The target is a YwqK family antitoxin from a Marinimicrobia bacterium, or possibly one domain of it: MSRGNIKYNHIKVGTLKIEKSVHRNDEYSRTTIYNRSGKVREIKNYKNDKLDGDFEAYWPNGKVHTRGEYKKGCRIGSWSFYNDKGNLIQEEKHDKNS

The starting design is a 65-residue minibinder: MSIKEIVDEIFDLATDYMFDNGMLTPDPKEVRRAVIRVLKENKGKYKSKDYKEIARQVFELFKLQ

Predicted starting complex, target first:
């Protein structure tokens, strides 16, 4: 029985490039979306097809847009939102789902 | 502009709108609203084009993400 090999798929939608990586057992996956300049725009981590793990998003200038964490599809812990000048504009504190 | 070019443009504008407004994991309802908003904002820009077909093809692109 095979174990945890990473498979990569690349998709272009509009002008966005999307890289999906999946472990061979399909338990874990990551979607990386690239902006028009080829820089990272979003990173989403999944476990069992639900958002799970770190979430990161970046403005076109490379500054942080959003940082947070998901568990079983729900936001958990501290979430930070920034404007394109690098200023923190909002924080959210999330409890465990339900 | 070809229909494909228009579809790509509307997709990009809707994606930018949602990103700029913090809709990073939008549900299908939020996607529909963003696409319709962008189409309304660009009303008249695309001569004689079928806006319903454009919207339909844009929604197909969002299914690929």
């Amino acid at each position: 029985m095979s174990r945890g090999n990473i498979k990569y798929n690349h998709i272009k939608v509009g002008t966005l490039k999307i890289e999906k990586s999946v472990h061979r057992n399909d338990e874990y996956s990551r979607t990386t979306i690239y902006n028009r300049s080829g820089k990272v725009r979003e990173i989403k981590n999944y476990k069992n097809d639900k958002l799970d793990g770190d979430f990161e998003a970046y403005w076109p200038n490379g500054k942080v847009h959003t940082r947070g964490e998901y568990k079983k599809g729900c936001r958990i812990g501290s979430w930070s939102f920034y404007n394109d000048k690098g200023n923190l504009i909002q924080e959210e504190k999330h409890d465990k789902n339900s | 502009m070809s229909i494909k070019e228009i579809v790509d443009e509307i997709f990009d504008l809707a994606t930018d709108y949602m990103f700029d407004n913090g809709m990073l994991t939008p549900d299908p309802k939020e996607v529909r609203r963003a696409v319709i908003r962008v189409l309304k904002e660009n009303k008249g820009k695309y001569k004689s084009k079928d806006y319903k077909e454009i919207a339909r093809q844009v929604f197909e692109l969002f299914k690929l993400q």

The site spans the target's strands and neighbouring loops. The strands supply hydrophobic side chains such as Val13, Leu16, Ile18, Ile33 and Phe55, alongside the polar Lys20, Arg41, Glu42, Lys44 and His65. The loops add Gly14, Thr15, Asn35, Arg36, Trp59 and Pro60, among others. All structures and binding effects here come from computation, and none has been measured.

Each variant is compared with the template, the best design so far. At first this is the starting design, which has no reliably modelled position on the target.

What does Phe19His/Leu64Tyr do to the binder?

Predicted binding is weaker. Polar aromatic rings replace hydrophobic side chains in the first and third helices. Neither design docks convincingly, so contacts cannot explain the loss.

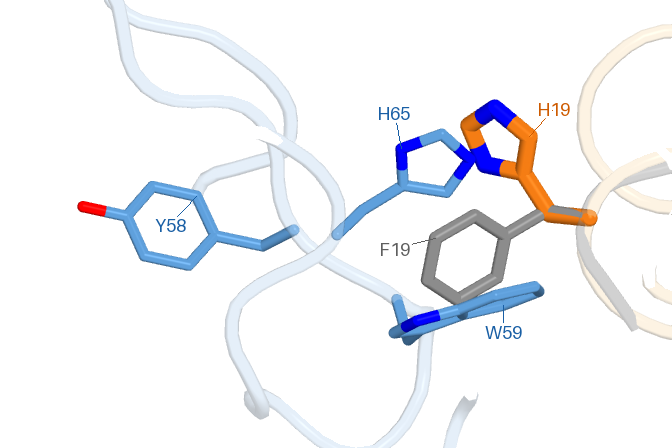
Phe19His with target Tyr58, Trp59 and His65, the old binder laid onto the new pose; in close-ups, old side chains are gray, new ones orange and target residues blue. Dashes in these pictures mark polar contacts in a single prediction; the description keeps to bonds found in a majority of the models.

How does Thr25Leu fare?

The modelled interface is about as good as before, and the template stays. This binder loop position trades a hydroxyl for hydrophobic bulk, but the pose remains uncertain.

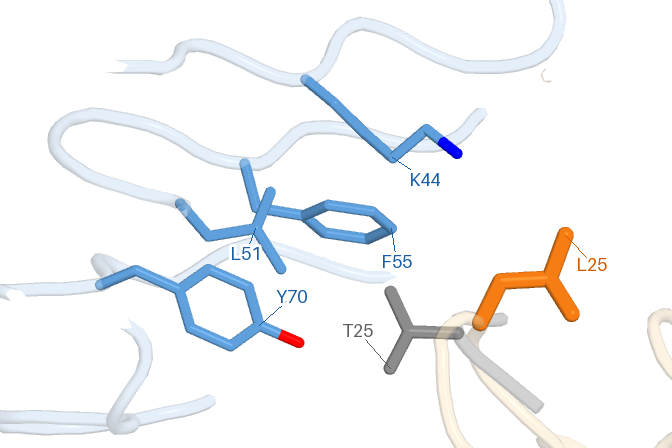
Thr25Leu with target Lys44, Leu51, Phe55 and Tyr70.

What happens with Phe19Lys?

It is predicted to diminish binding. A flexible, positively charged chain replaces a ring in the binder's first helix. Lost hydrophobic surface may matter, though there is no dependable pose to check.

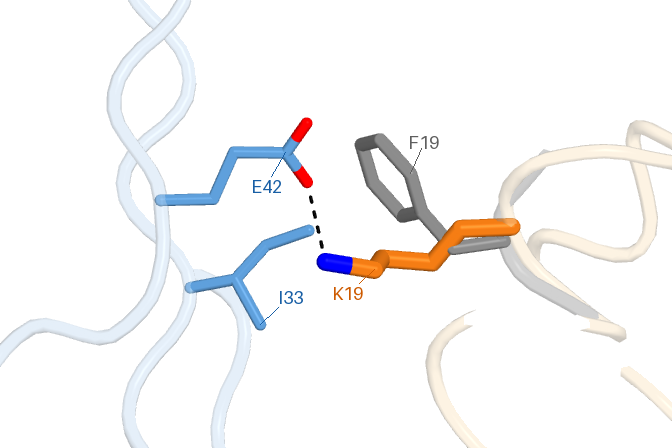
Phe19Lys with target Ile33 and Glu42, the old binder superimposed on the new pose.

What is the effect of Asp12Arg/Leu24Ala?

The modelled interface deteriorates. The variant reverses a charge in the binder's first helix and shortens a loop side chain. Its placement is unresolved, and either replacement could be responsible.

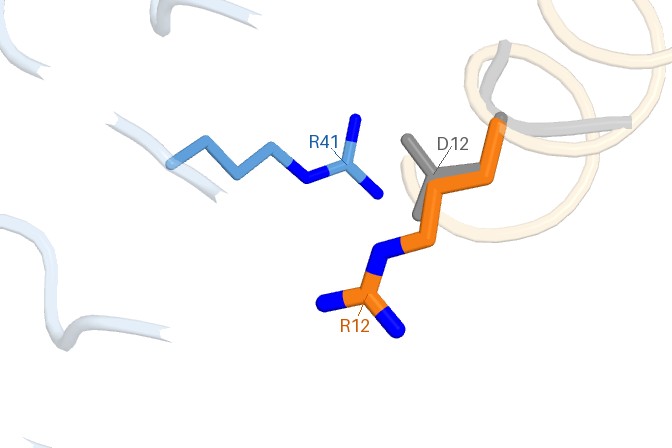
Asp12Arg with target Arg41, the old binder superimposed on the new pose.

And Asp8Thr/Asp16Tyr?

Binding is predicted to be weaker. Both replacements remove negative charge from the binder's first helix. That could be a drawback against a site rich in lysine and arginine, but no trustworthy contacts support the idea.

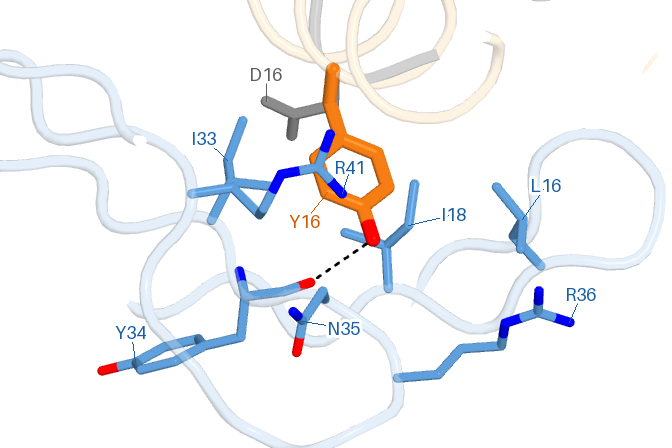
Asp16Tyr with target Leu16, Ile33, Asn35, Arg36 and Arg41, the old binder superimposed on the new pose.

Where does Phe19Arg/Leu24Gln lead?

The pair is predicted to diminish binding. Hydrophobic side chains in the binder's first helix and the following loop become charged and polar, respectively. With docking still uncertain, their effects cannot be traced.

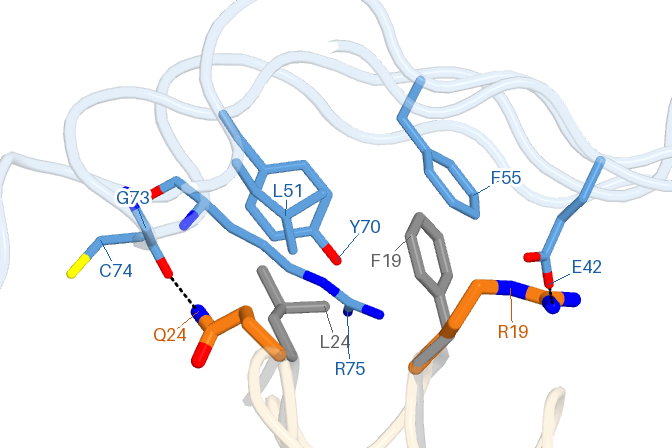
Phe19Arg/Leu24Gln with target Glu42, Phe55, Tyr70 and Arg75, the old binder superimposed on the new pose.

What about Leu24Pro?

Predicted binding hardly changes, and the template is retained. Proline restricts the binder's loop backbone while remaining nonpolar, yet no definite pose emerges.

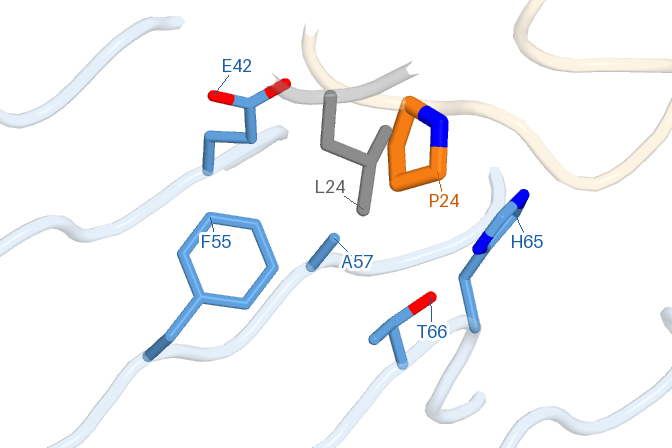
Leu24Pro with target Glu42, Phe55, Ala57, His65 and Thr66.

What comes of Asp8Glu/Asp16Ile?

The modelled interface deteriorates. In the binder's first helix, position 8 keeps its charge on a longer side chain, while position 16 turns hydrophobic. There are no reliable contacts to show which matters.

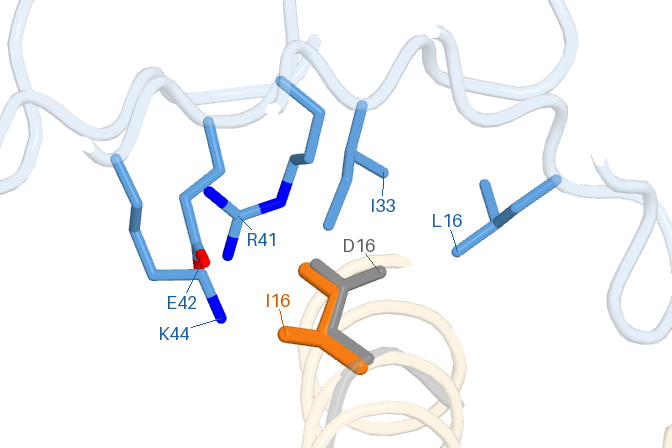
Asp16Ile with target Leu16, Ile33, Arg41, Glu42 and Lys44, the old binder superimposed on the new pose.

How does the binder respond to Asp12Thr/Phe19Pro?

Its predicted binding is weaker. The first helix loses a charge and an aromatic ring, and gains a proline, which cannot donate a backbone hydrogen bond. Any of these might contribute, as the pose is still unsettled.

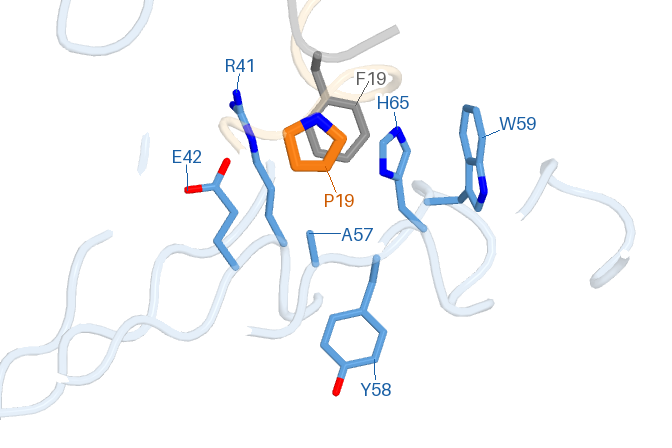
Phe19Pro with target Arg41, Ala57, Tyr58, Trp59 and His65.

What does Phe19Tyr/Leu64Gln bring?

This variant is predicted to diminish binding. It adds a hydroxyl to the ring in the binder's first helix and puts an amide near the end of the third. Neither can be assigned dependable contacts.

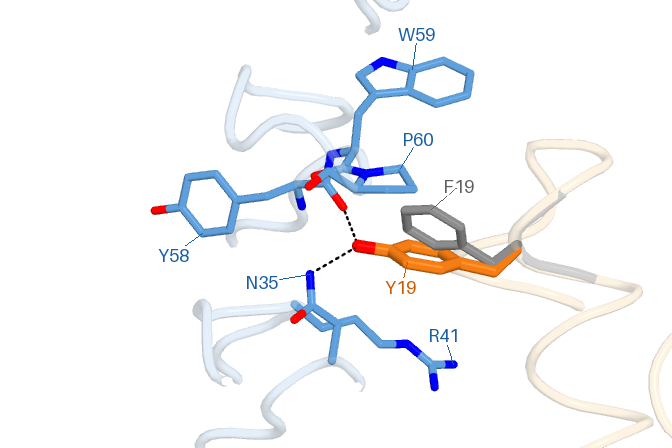
Phe19Tyr with target Asn35, Arg41, Tyr58, Trp59 and Pro60, the old binder superimposed on the new pose.

What follows from Phe11Tyr/Asp16Gly?

The modelled interface deteriorates, so the starting design remains the template. Glycine removes a charge and may loosen the binder's first helix, while tyrosine makes a ring more polar. Without a credible pose, the cause stays open.

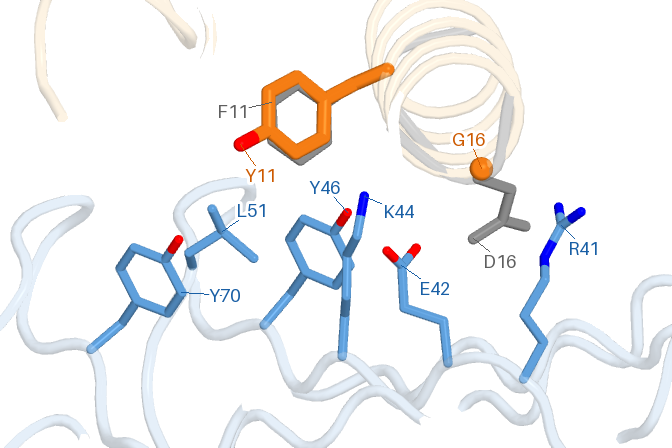
Phe11Tyr/Asp16Gly with target Arg41, Glu42, Lys44 and Tyr46, the old binder superimposed on the new pose.

What does Thr15Ser do?

Predicted binding is far stronger, and this variant becomes the template. The binder now has a well-defined pose, in which Ser15, in the first helix, hydrogen-bonds to target Arg41 through both backbone and side chain. Serine keeps threonine's hydroxyl but lacks its methyl group, which plausibly lets the helix settle closer to the arginine.

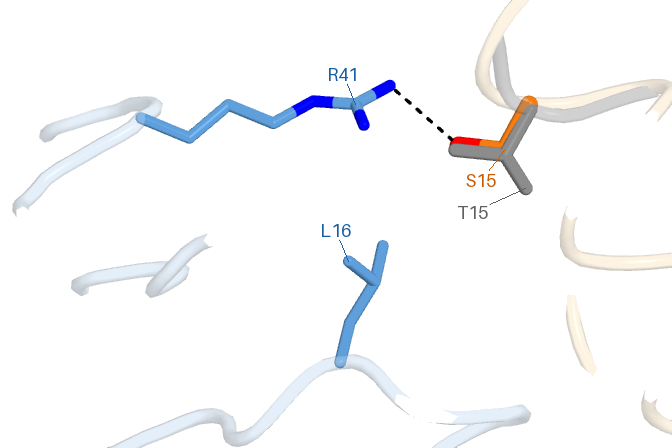
Thr15Ser with target Leu16 and Arg41.

How does Asp8His/Leu61Arg fare on this template?

The modelled interface deteriorates sharply. In the template, binder Asp8 rests against target Gly14, and Leu61, in the third helix, against target Val13. The variant no longer has a clear pose. Arginine seems a poor partner for valine, and histidine may crowd the target's loop, but the two effects cannot be separated.

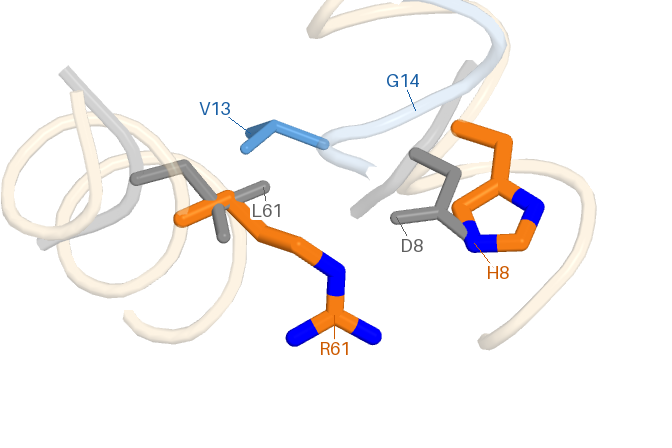
Asp8His/Leu61Arg with target Val13 and Gly14.

What happens with Phe19Tyr on its own?

Predicted binding is much weaker. Binder Phe19 lies against target Arg41, Ala57, Tyr58, Trp59 and His65, and makes a backbone hydrogen bond to His65. With tyrosine, the docking becomes uncertain. Perhaps this particular arrangement of the ring leaves no room or partner for an added hydroxyl.

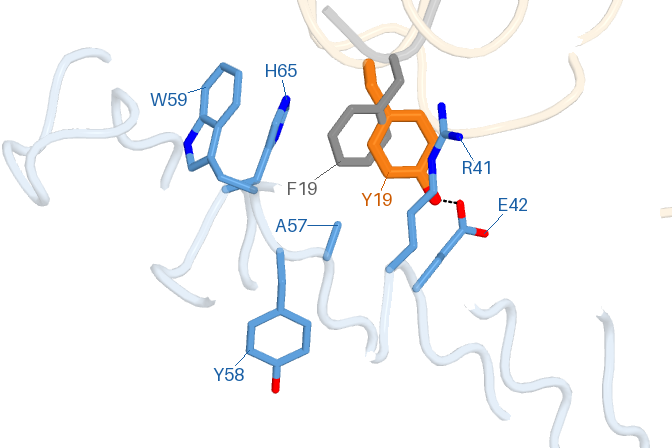
Phe19Tyr with target Arg41, Ala57, Tyr58, Trp59 and His65.

And Thr25Leu, with Ser15 in place?

Predicted binding stays about level, and the replacement is not kept. Binder Thr25 only grazes target Tyr70 and Arg75, whereas leucine sits against target Leu51. The new hydrophobic contact apparently adds little overall.

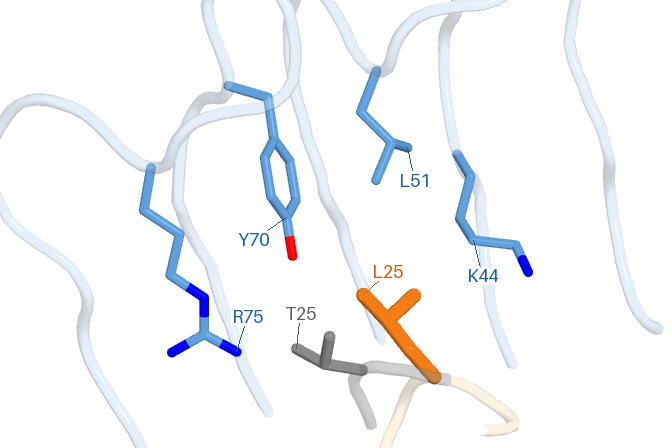
Thr25Leu with target Lys44, Leu51, Tyr70 and Arg75.

What is the effect of Pro26Ser/Gln65Leu?

The modelled interface improves, and both replacements enter the template. In the binder's loop, Pro26 has no lasting target contact, while Ser26 hydrogen-bonds to target Tyr70. At the binder's C-terminus, Gln65 touches only target Ile33. Leu65 nestles among Val13, Leu16, Ile18 and Ile33 and forms a backbone hydrogen bond to Lys44. Leucine suits that hydrophobic patch, although the gain belongs to the pair.

Other contacts shift too. Binder Phe19 exchanges target Ala57 and Tyr58 for Asn35 and Pro60, binder Gly22 gains a backbone hydrogen bond to target His65, and binder Asp16 loses its salt bridge with target Arg41.

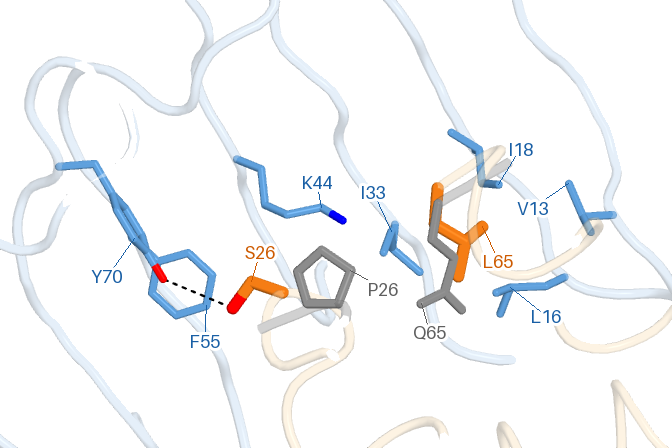
Pro26Ser/Gln65Leu with target Val13, Leu16, Ile18, Ile33, Lys44 and Tyr70.

What comes of Leu24Asp/Leu64Ile?

The pair is predicted to diminish binding. Binder Leu24 lies against target Phe55 and His65, and aspartate gives that up for a salt bridge with target Arg75. Ile64 keeps the leucine's contact with target Val13 and its backbone hydrogen bond to Lys20.

Elsewhere, binder Asp16 regains its salt bridge with target Arg41, but Ser15 loses its side-chain hydrogen bond, and Phe19 leaves target Asn35 and Pro60 for His65. The added salt bridges seem not to repay the lost contacts, though neither replacement is tested alone.

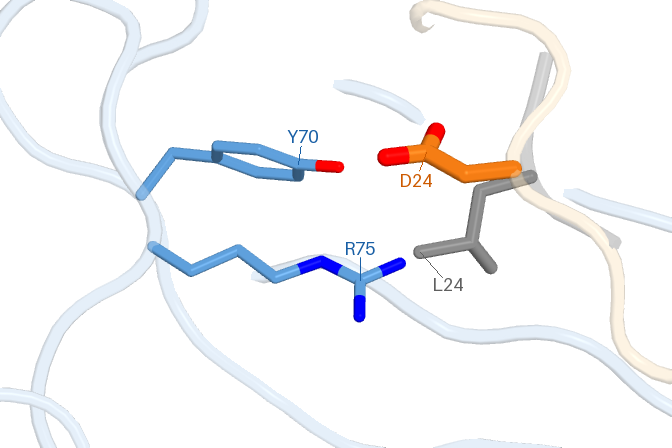
Leu24Asp with target Tyr70 and Arg75, the old binder superimposed on the new pose.

What about Leu65Trp?

Predicted binding is far weaker. Like leucine, the binder's terminal tryptophan touches target Leu16, Ile18 and Ile33 and makes a backbone hydrogen bond to Lys44. It adds another to Tyr46 but no longer reaches Val13. Binder Ser15 also loses its side-chain hydrogen bond to target Arg41, and binder Thr25 loses its packing and backbone hydrogen bond with target Glu42. The large ring probably displaces the binder enough to disturb these other contacts.

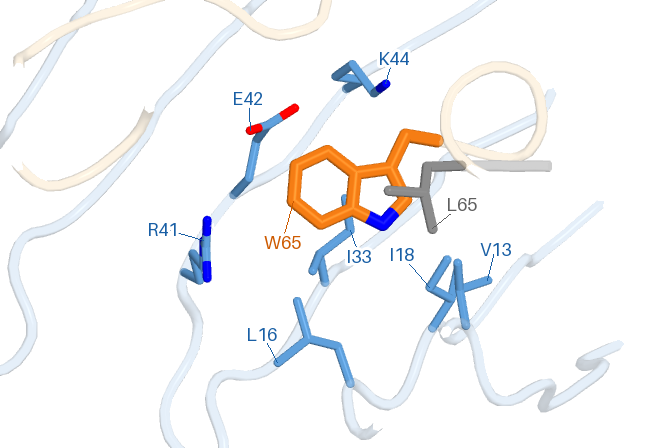
Leu65Trp with target Val13, Leu16, Ile18, Ile33, Arg41, Glu42 and Lys44.

Where does Phe19Tyr/Thr25Leu lead?

The pair is predicted to boost binding and is carried forward. Binder Tyr19 keeps the phenylalanine's contacts with target Asn35, Arg41, Trp59 and Pro60. Leu25 gives up threonine's side-chain hydrogen bonds to target Glu42 and Lys44, retains the packing against Ile33 and Glu42 and the backbone bond to Glu42, and adds contact with Arg41. Meanwhile, binder Ser26 loses its bond to target Tyr70, Leu64 its backbone bond to Lys20, and Leu65 its contact with Ile33.

On the Thr15Ser template, tyrosine alone is very costly and leucine alone is neutral. The ring's shifted surroundings may now accommodate a hydroxyl, or the two replacements may cooperate; the contacts do not settle which.

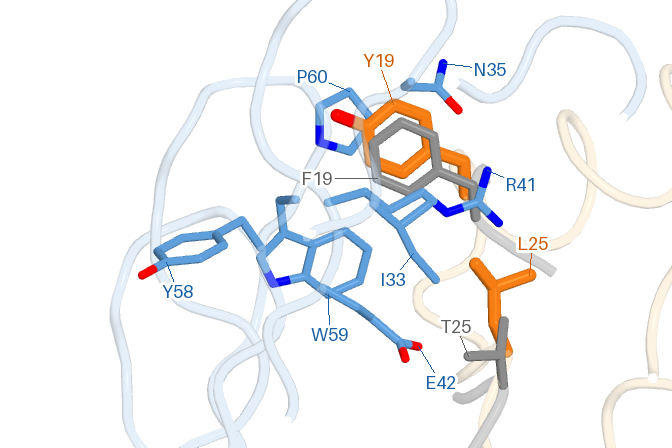
Phe19Tyr/Thr25Leu with target Ile33, Asn35, Arg41, Glu42, Trp59 and Pro60.

The best design overall carries Thr15Ser/Phe19Tyr/Thr25Leu/Pro26Ser/Gln65Leu. Its modelled interface is well defined, and its predicted binding is far stronger than the starting design's: MSIKEIVDEIFDLASDYMYDNGMLLSDPKEVRRAVIRVLKENKGKYKSKDYKEIARQVFELFKLL

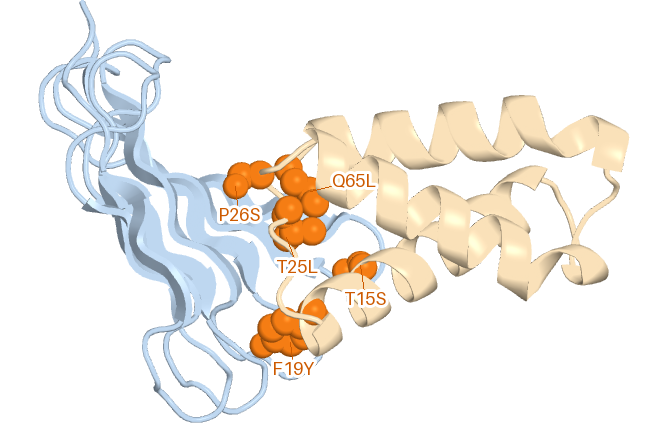
The final complex, with the target pale blue, the binder pale orange and the side chains that differ from the start as orange spheres.

What does this target want from a binder?

The predictions favor a small hydroxyl side chain at binder position 15, where serine hydrogen-bonds to target Arg41 and gives the clearest single gain. Along the same helix in the final model, Asp12 hydrogen-bonds to target Thr15 and Asp16 forms a salt bridge with target Arg36. Position 19 appears to need an aromatic ring against target Arg41, Trp59 and Pro60, with tyrosine favored only alongside the other final replacements.

Hydrophobic packing carries much of the rest. Binder Phe11 and leucines 61, 64 and 65 gather around target Val13, with Leu65 extending to Leu16 and Ile18. In the binder's loop, Leu24 and Ser26 meet target Phe55, and Leu25 meets target Ile33, Arg41 and Glu42. Backbone hydrogen bonds from binder positions 22, 25 and 65 reach target His65, Glu42 and Lys44, respectively.

The predictions argue against threonine at binder position 15, lysine at 19 and a residue as bulky as tryptophan at 65. Less certainly, since the evidence comes from paired replacements, they also disfavor removing the acids at 12 and 16 or placing charges at 24 and 61.